# Fitting a helical minibinder to a bacterial nucleotidyltransferase family protein

The site on this bacterial nucleotidyltransferase family protein sets exposed hydrophobic side chains beside a stretch rich in acids and arginines. A binder has to cover the greasy part while giving the nearby charges and backbone groups something in exchange for the water they lose.

The target sequence: MPPRQLEIPRHELEAFCRRWGIARLALFGSVLRDDFRADSDVDVLVEFLPDVHVTLFDMAEMQEELGCLFGRPVDLRTPGDLSRYFRQSVMEQAQVQYVA

The starting design, a 74-residue minibinder: MSRRRRAFRRALRYLRRQARRRFPDSEAQERNLRALEELSEEELRRPQEEAQAGGEGLSRAFFARLEEAWRARQ

In silico complex, binder last:
């Protein structure tokens, strides 16, 4: 399930997702491809449970925490932050790492 | 450093990254980066609170509100 190029601490990721009310967390971008480098950011897509309200302060905190978990900088986005021209393709190709 | 100050600094780093992504190599990028640097935490509270996740995304909603706050200050 996880890409070969990234070691994911499963228990810590699950605890993180439960704390933040995340319904779905997935990886996309270069981490799924051969052009992923040692200094590449990890692109992460999150969706939240229906009654969870997220601010930009929350997003920034989540991004930092995920970076610590993955040992690499994370670029955290929601579906609404993706270009609408590419959103469907990105969501279809993303590799799901957590589902609530 | 206080919890609130730490959260504010994290938000600014995140927002600067989003500004560069949204406004690559343009005067709009410089303007929004300057607004993020010069507006106080209090002046940024309203744009942050009014940005709601909808069809347009949190980042887009925030920068629309940021530009309004910057204009009002001028």
């Amino acid at each position: 399930m996880p890409p070969r190029q990234l070691e994911i601490p499963r228990h810590e990721l699950e605890a993180f997702c439960r704390r933040w009310g995340i319904a779905r967390l997935a990886l996309f971008g270069s981490v799924l491809r051969d052009d992923f480098r040692a200094d590449s950011d990890v692109d992460v897509l999150v969706e939240f449970l229906p009654d969870v309200h997220v601010t930009l302060f929350d997003m920034a905190e989540m991004q930092e925490e995920l970076g610590c978990l993955f040992g690499r900088p994370v670029d955290l986005r929601t579906p609404g932050d993706l270009s609408r021209y590419f959103r469907q393709s990105v969501m279809e190709q993303a590799q799901v790492q957590y589902v609530a | 450093m206080s919890r609130r100050r730490r959260a504010f600094r994290r938000a600014l780093r995140y927002l600067r990254r989003q500004a560069r992504r949204r406004f690559p190599d343009s005067e709009a990028q410089e303007r929004n980066l300057r607004a993020l640097e010069e507006l106080s935490e209090e002046e940024l509270r309203r744009p942050q609170e009014e940005a709601q996740a909808g069809g347009e995304g949190l980042s887009r909603a925030f920068f629309a509100r940021l530009e309004e706050a910057w204009r009002a200050r001028q």

At the outset, binder helix 1 runs across target L56, F57, M59 and A60 and reaches the acids D41 and D75. Helix 3 meets target T55 and F57, and helix 4 meets target L56 and D81. All edits are to the binder, and each variant is compared with the parent sequence, the best design up to that point. Structures and binding effects alike are computed, not measured, and could be mistaken.

## 1. R22→L/L58→M

R22, in helix 1, has no stable partner; L58, in helix 4, rests against target L56 and hydrogen-bonds through its backbone to target D81. These edits may render the binder more potent than the starting design, by prediction, and both are carried forward.

M58 keeps those contacts and adds target V54, T55 and M59, while L22 only grazes target D81. Elsewhere, R21 gains a salt bridge to target D43, and L44 and R45 reach target F57. Flexible methionine plausibly fits well, but neither edit can be credited alone.

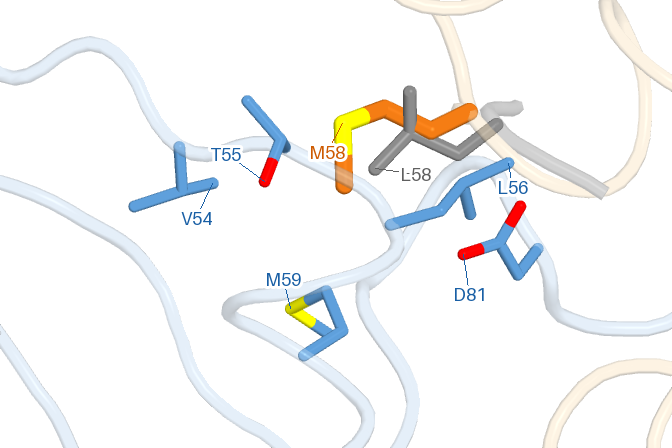
L58→M near target V54, T55, L56, M59 and D81, with the old side chain gray, the new one orange and the target's residues blue. The close-ups each come from a single predicted structure, whose polar contacts are dashed; the discussion ignores those that don't recur across predictions.

## 2. Y14→H/S59→K

Y14, in helix 1, lies against target M59, A60 and Q63 and hydrogen-bonds to the target's L76 backbone; the backbone of S59, in helix 4, bonds to target D81. Consider this pair, which is predicted to worsen binding greatly.

No reliable bound arrangement emerges. Histidine is shorter and more polar than tyrosine and probably cannot supply both its packing and its hydrogen bond, though lysine may share the blame.

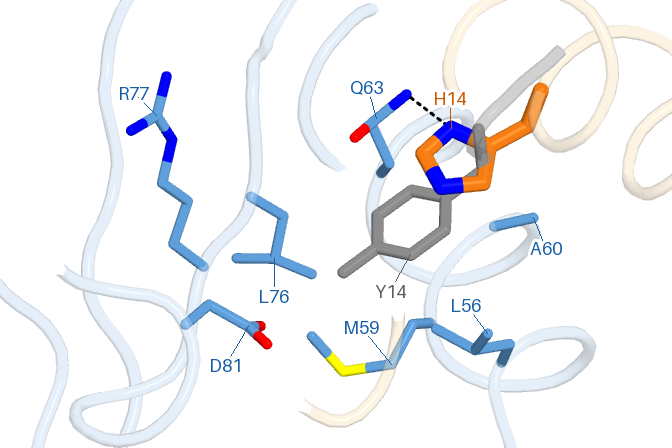
Y14→H with target L56, M59, A60, Q63 and L76.

## 3. L44→F

L44, in helix 3, touches target F57. With L44→F in place, the binder is predicted to outbind the parent sequence by a wide margin, and the edit is kept.

F44 has the same partner, so the gain may come from a broader, ring-against-ring fit. Binder Q18 and S59 also gain hydrogen bonds, to the target's L76 backbone and D81 respectively, although R45 leaves target F57.

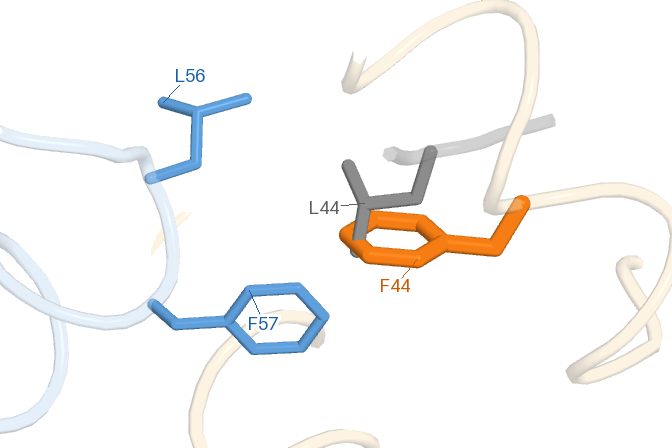
L44→F beside target L56 and F57.

## 4. M58→P

M58 spans target V54, T55, L56 and M59. With M58→P, predicted binding weakens sharply.

Proline touches only target M59 and T78, and along helix 1 both Y14 and Q18 lose contact with target L76. The cost may lie in how this particular parent sequence resettles around a rigid residue, more than in the local packing lost.

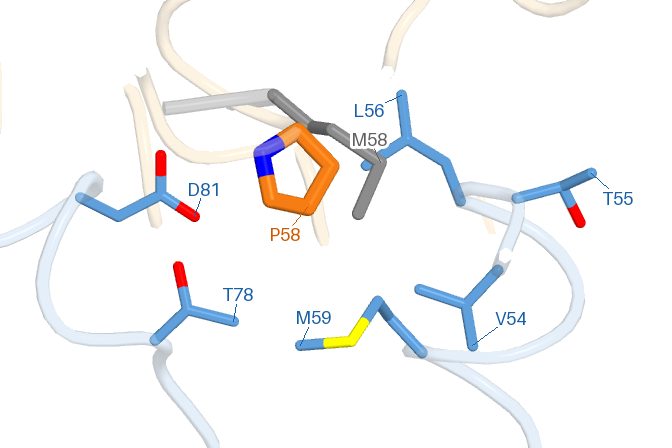
M58→P among target V54, T55, L56, M59 and T78.

## 5. F63→L

F63, in helix 4, makes no lasting contact with the target. F63→L may render the binder much less potent than the parent sequence, according to the prediction.

L63 now touches target F57, but Y14 and Q18 lose target L76, and R60 loses its bond to the target's G80 backbone. Perhaps the phenylalanine braces the binder's own helices, so that shrinking it shifts the whole binding face.

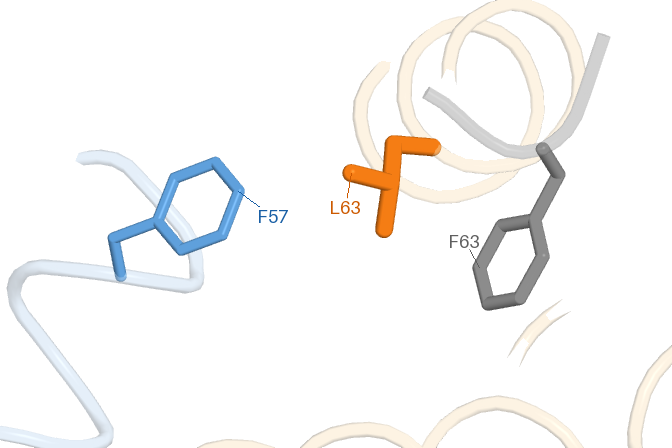
F63→L near target F57, with the old binder laid onto the new pose.

## 6. P47→L

P47, in helix 3, has no regular partner on the target. Consider P47→L, which is expected to improve binding and so enters the parent sequence.

Leucine makes no stable contact either, but its neighbors do: F44 adds target L56, and R45 regains target F57. R17 also bonds to the target's V74 backbone, while a few other contacts lapse. Proline lacks the amide hydrogen a helix needs, so replacing it probably lets helix 3 present its side chains better.

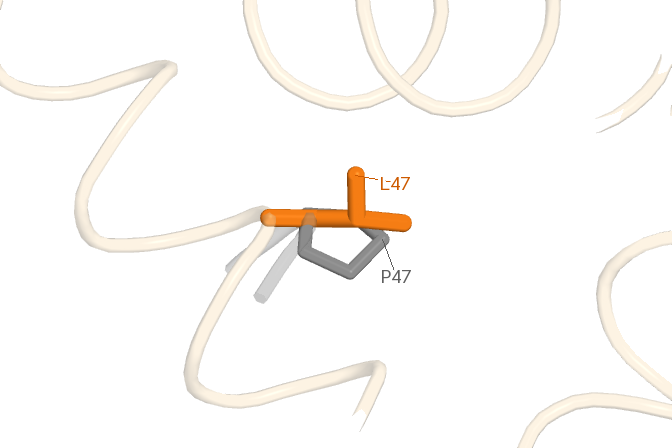
P47→L, with no target residue close enough to be drawn.

## 7. Q52→R/S59→V

Q52, in helix 3, hydrogen-bonds to target H53, and the S59 backbone to target D81. With Q52→R/S59→V in place, the modelled binder appears to match the parent sequence, which stays unchanged.

R52 gives up the hydrogen bond and only brushes target V54 and T55. V59 keeps the backbone bond and leans against target D81. Either both edits matter little or their effects cancel.

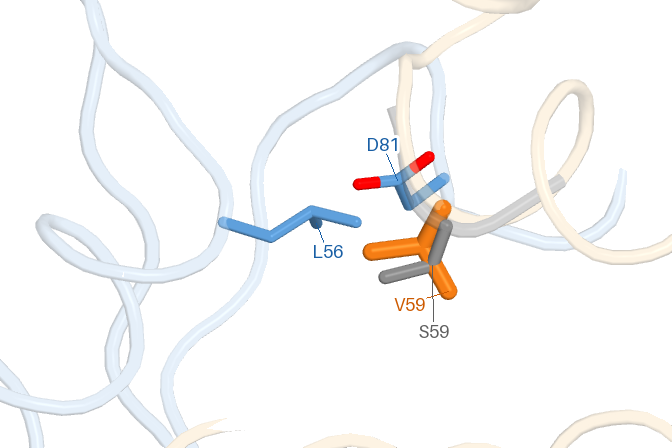
S59→V beside target L56 and D81.

## 8. R21→D/L22→H

R21, in helix 1, forms a salt bridge with target D75 while lying against the like-charged target R77; L22 skims target D81. With R21→D/L22→H, computed binding weakens.

D21 reverses the arrangement, pairing with target R77 but sitting near target D75, and H22 finds no partner. New salt bridges from R20 to target D41 and E56 to target R84 do not make up the difference. A long cation may suit this acid-rich stretch better, though the edits are not separated.

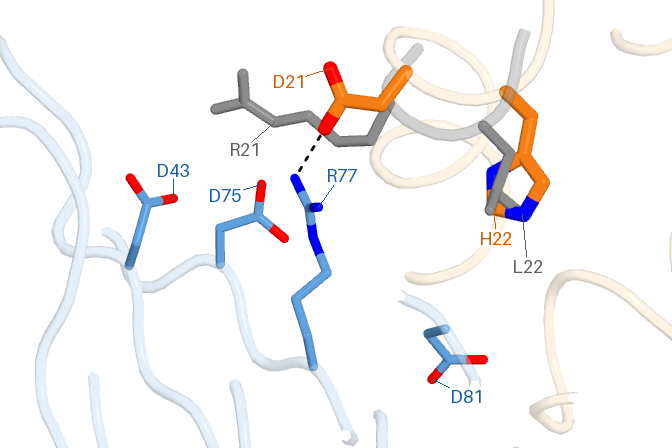
R21→D/L22→H near target D43, D75, R77 and D81.

## 9. M58→F

M58 now lies along target V54, T55 and L56. M58→F may render the binder less potent than the parent sequence, as modelled.

F58 retains target V54, L56 and the backbone bond to D81, exchanging target T55 for M59 and T78. The contacts alone do not explain the decline; a bulky, rigid ring may simply fit this recess less comfortably.

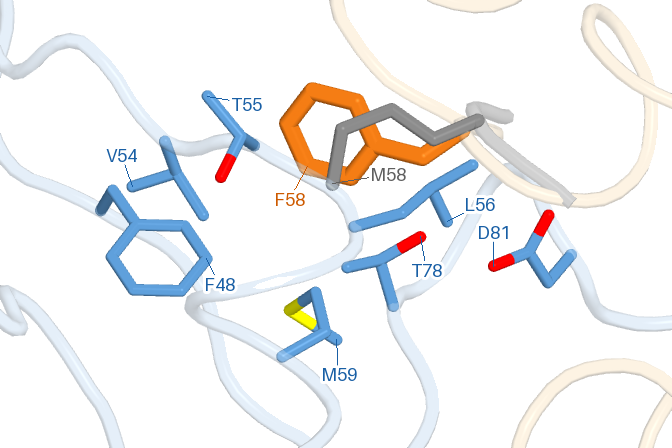
M58→F among target V54, T55, L56, M59 and T78.

## 10. L12→K/M58→P

L12, in helix 1, has no persistent target contact, while M58 covers target V54 through L56 and bonds to target D81. Consider these edits together, which tend to leave predicted binding alone and are not retained.

K12 stays clear of the target, and P58 touches target L56 and T78. Proline lacks methionine's backbone bond, but S59 gains a hydrogen bond to target D81. This tolerance contrasts with variant 4 and could reflect either K12 or the intervening P47→L.

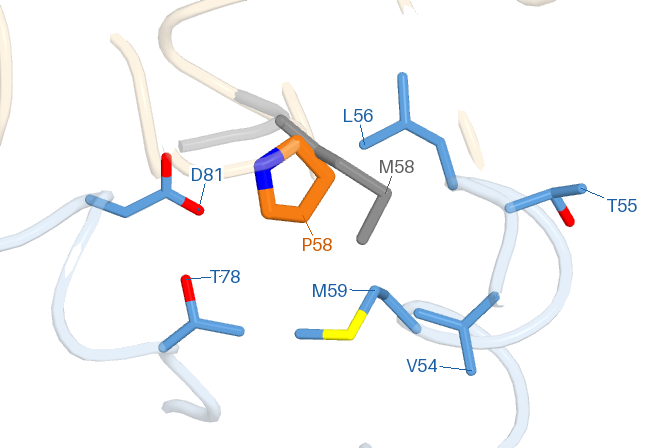
M58→P with target V54, T55, L56, T78 and D81.

## 11. M58→P

Here M58, with its contacts to target V54, T55, L56 and D81, is replaced alone. With M58→P in place, the binder is predicted to perform about as well as the parent sequence.

P58 touches only target T78, while S59 bonds to target D81 and the G57 backbone to that of target G80. So K12 is unnecessary for the tolerance, and the only sequence difference from variant 4 is P47→L. A better-formed helix 3 may make the interface less sensitive to position 58.

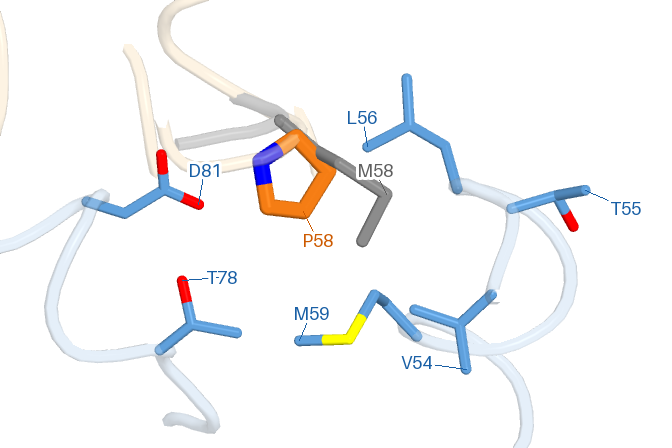
M58→P beside target L56, M59, T78 and D81.

## 12. M58→P/S59→V

Both old residues bond to target D81 through their backbones, and M58 also covers target V54 through L56. With M58→P/S59→V, modelled binding holds steady, and the parent sequence stands.

P58 makes only glancing contacts, while V59 keeps the backbone bond and rests against target D81. Valine has no hydroxyl, so serine's side chain is apparently not what makes proline tolerable.

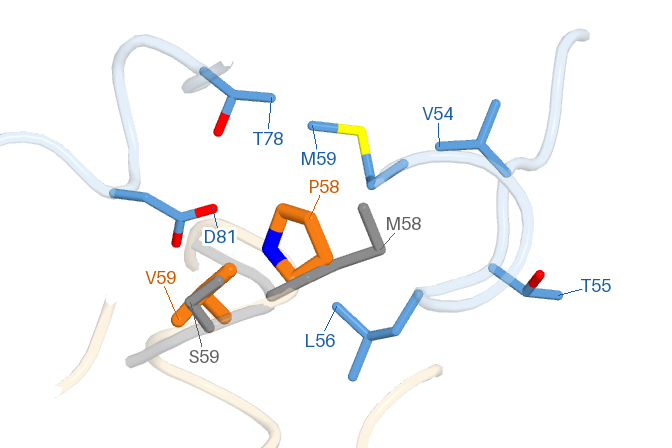
M58→P/S59→V near target L56, T78 and D81.

## 13. Y14→W

Y14 now nestles among target L56, M59, A60 and Q63, still bonded to the target's L76 backbone. Y14→W may render the binder far less potent than the parent sequence, the prediction suggests.

As with the histidine-containing variant, no dependable bound structure results, and this time position 14 alone is responsible. Tryptophan is wider and lacks the hydroxyl, which suggests that the site needs tyrosine's particular shape and hydrogen-bonding reach.

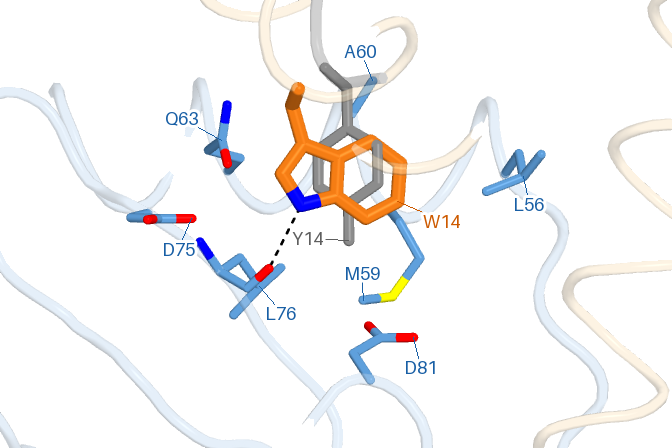
Y14→W with target L56, M59, A60, Q63 and L76.

## 14. S59→V

S59 holds target D81 through a backbone hydrogen bond. Consider S59→V alone, which is expected to leave binding about where it is and is not adopted.

Valine preserves that bond and adds side-chain contact with target D81, while R60 loses its bond to the target's G80 backbone. A main-chain interaction can survive a change of side chain, which fits the other valine variants.

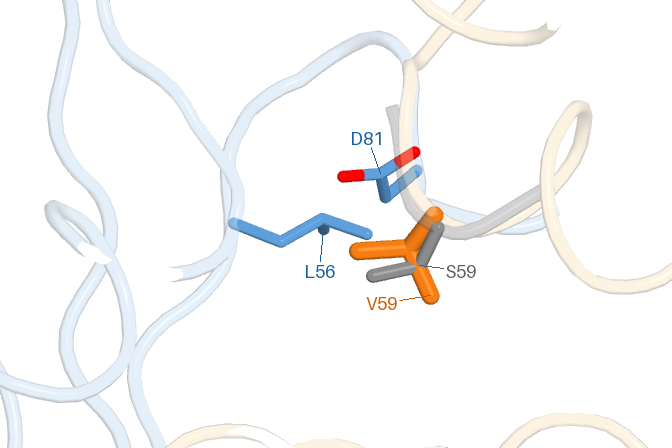
S59→V next to target L56 and D81.

## 15. Q48→F

Q48, in helix 3, lies across target T55, L56 and F57 and hydrogen-bonds to the target's L56 backbone. With Q48→F in place, the binder is predicted to fall far short of the parent sequence.

F48 touches the same residues but cannot make the hydrogen bond. F44 also loses target L56, and R45 loses target F57. The ring probably leaves a backbone polar group unsatisfied while crowding its neighbors.

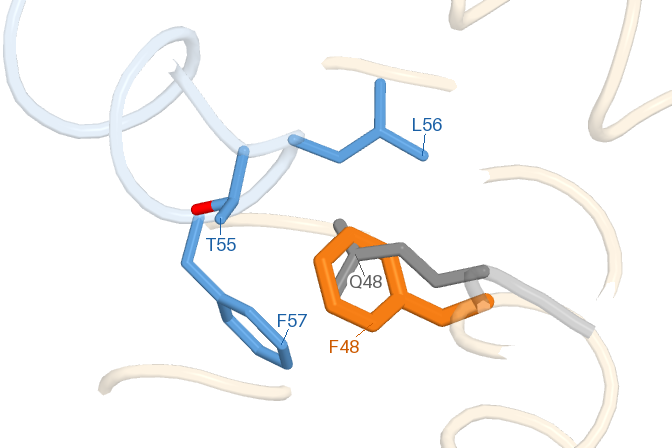
Q48→F against target T55, L56 and F57.

## 16. L12→K

L12 has no stable contact with the target. With L12→K, computed binding is essentially unchanged, so the parent sequence remains.

Lysine finds no partner either. The position presumably lies outside the interface, where the added charge matters little.

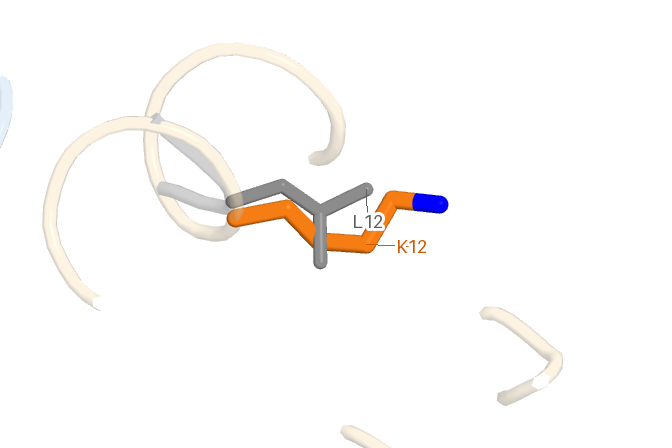
L12→K, with no target residue near enough to be shown.

## What this target wants from a binder

The best design is variant 6, which carries R22→L/L44→F/P47→L/L58→M. Its interface is modelled with confidence, and it is predicted to bind far better than the starting design.

The final sequence: MSRRRRAFRRALRYLRRQARRLFPDSEAQERNLRALEELSEEEFRRLQEEAQAGGEGMSRAFFARLEEAWRARQ

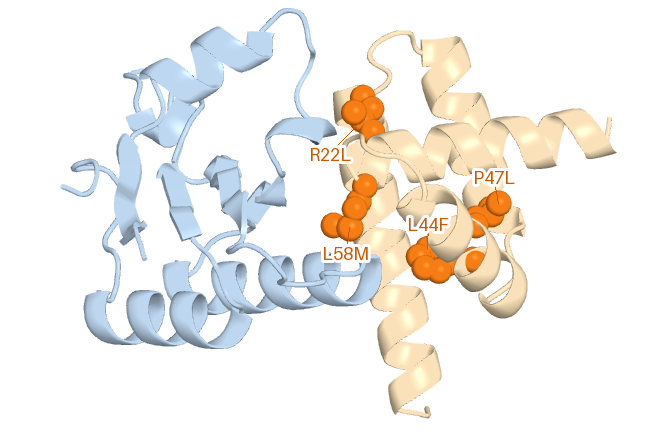
The whole final complex, with the target pale blue, the binder pale orange and the side chains that differ from the start as orange spheres.

The predictions favor covering target L56 and F57 with hydrophobic side chains, notably phenylalanine at binder position 44, supported by L15 and F62. They also favor residues that pack while hydrogen-bonding to the target's backbone: tyrosine at 14 for target L76, and glutamine at 48 for target L56. Around that core, binder R10, R13, R17 and R21 pair with target E64, D41 and D75, although these salt bridges are not tested individually.

Binder residues 58 to 60 meet target D81 largely through their backbone. Methionine suits position 58, with proline tolerated only once leucine occupies 47, and serine or valine serves at 59. Away from direct contact, the predictions prefer leucine to proline at 47 and phenylalanine to leucine at 63, probably for the sake of the binder's fold.

What they discourage is replacing Y14, putting phenylalanine at 48 or 58 and, less certainly, placing an acid at 21. Added bulk is favored where it plausibly matches target F57, and disfavored where it costs a hydrogen bond to the target's backbone.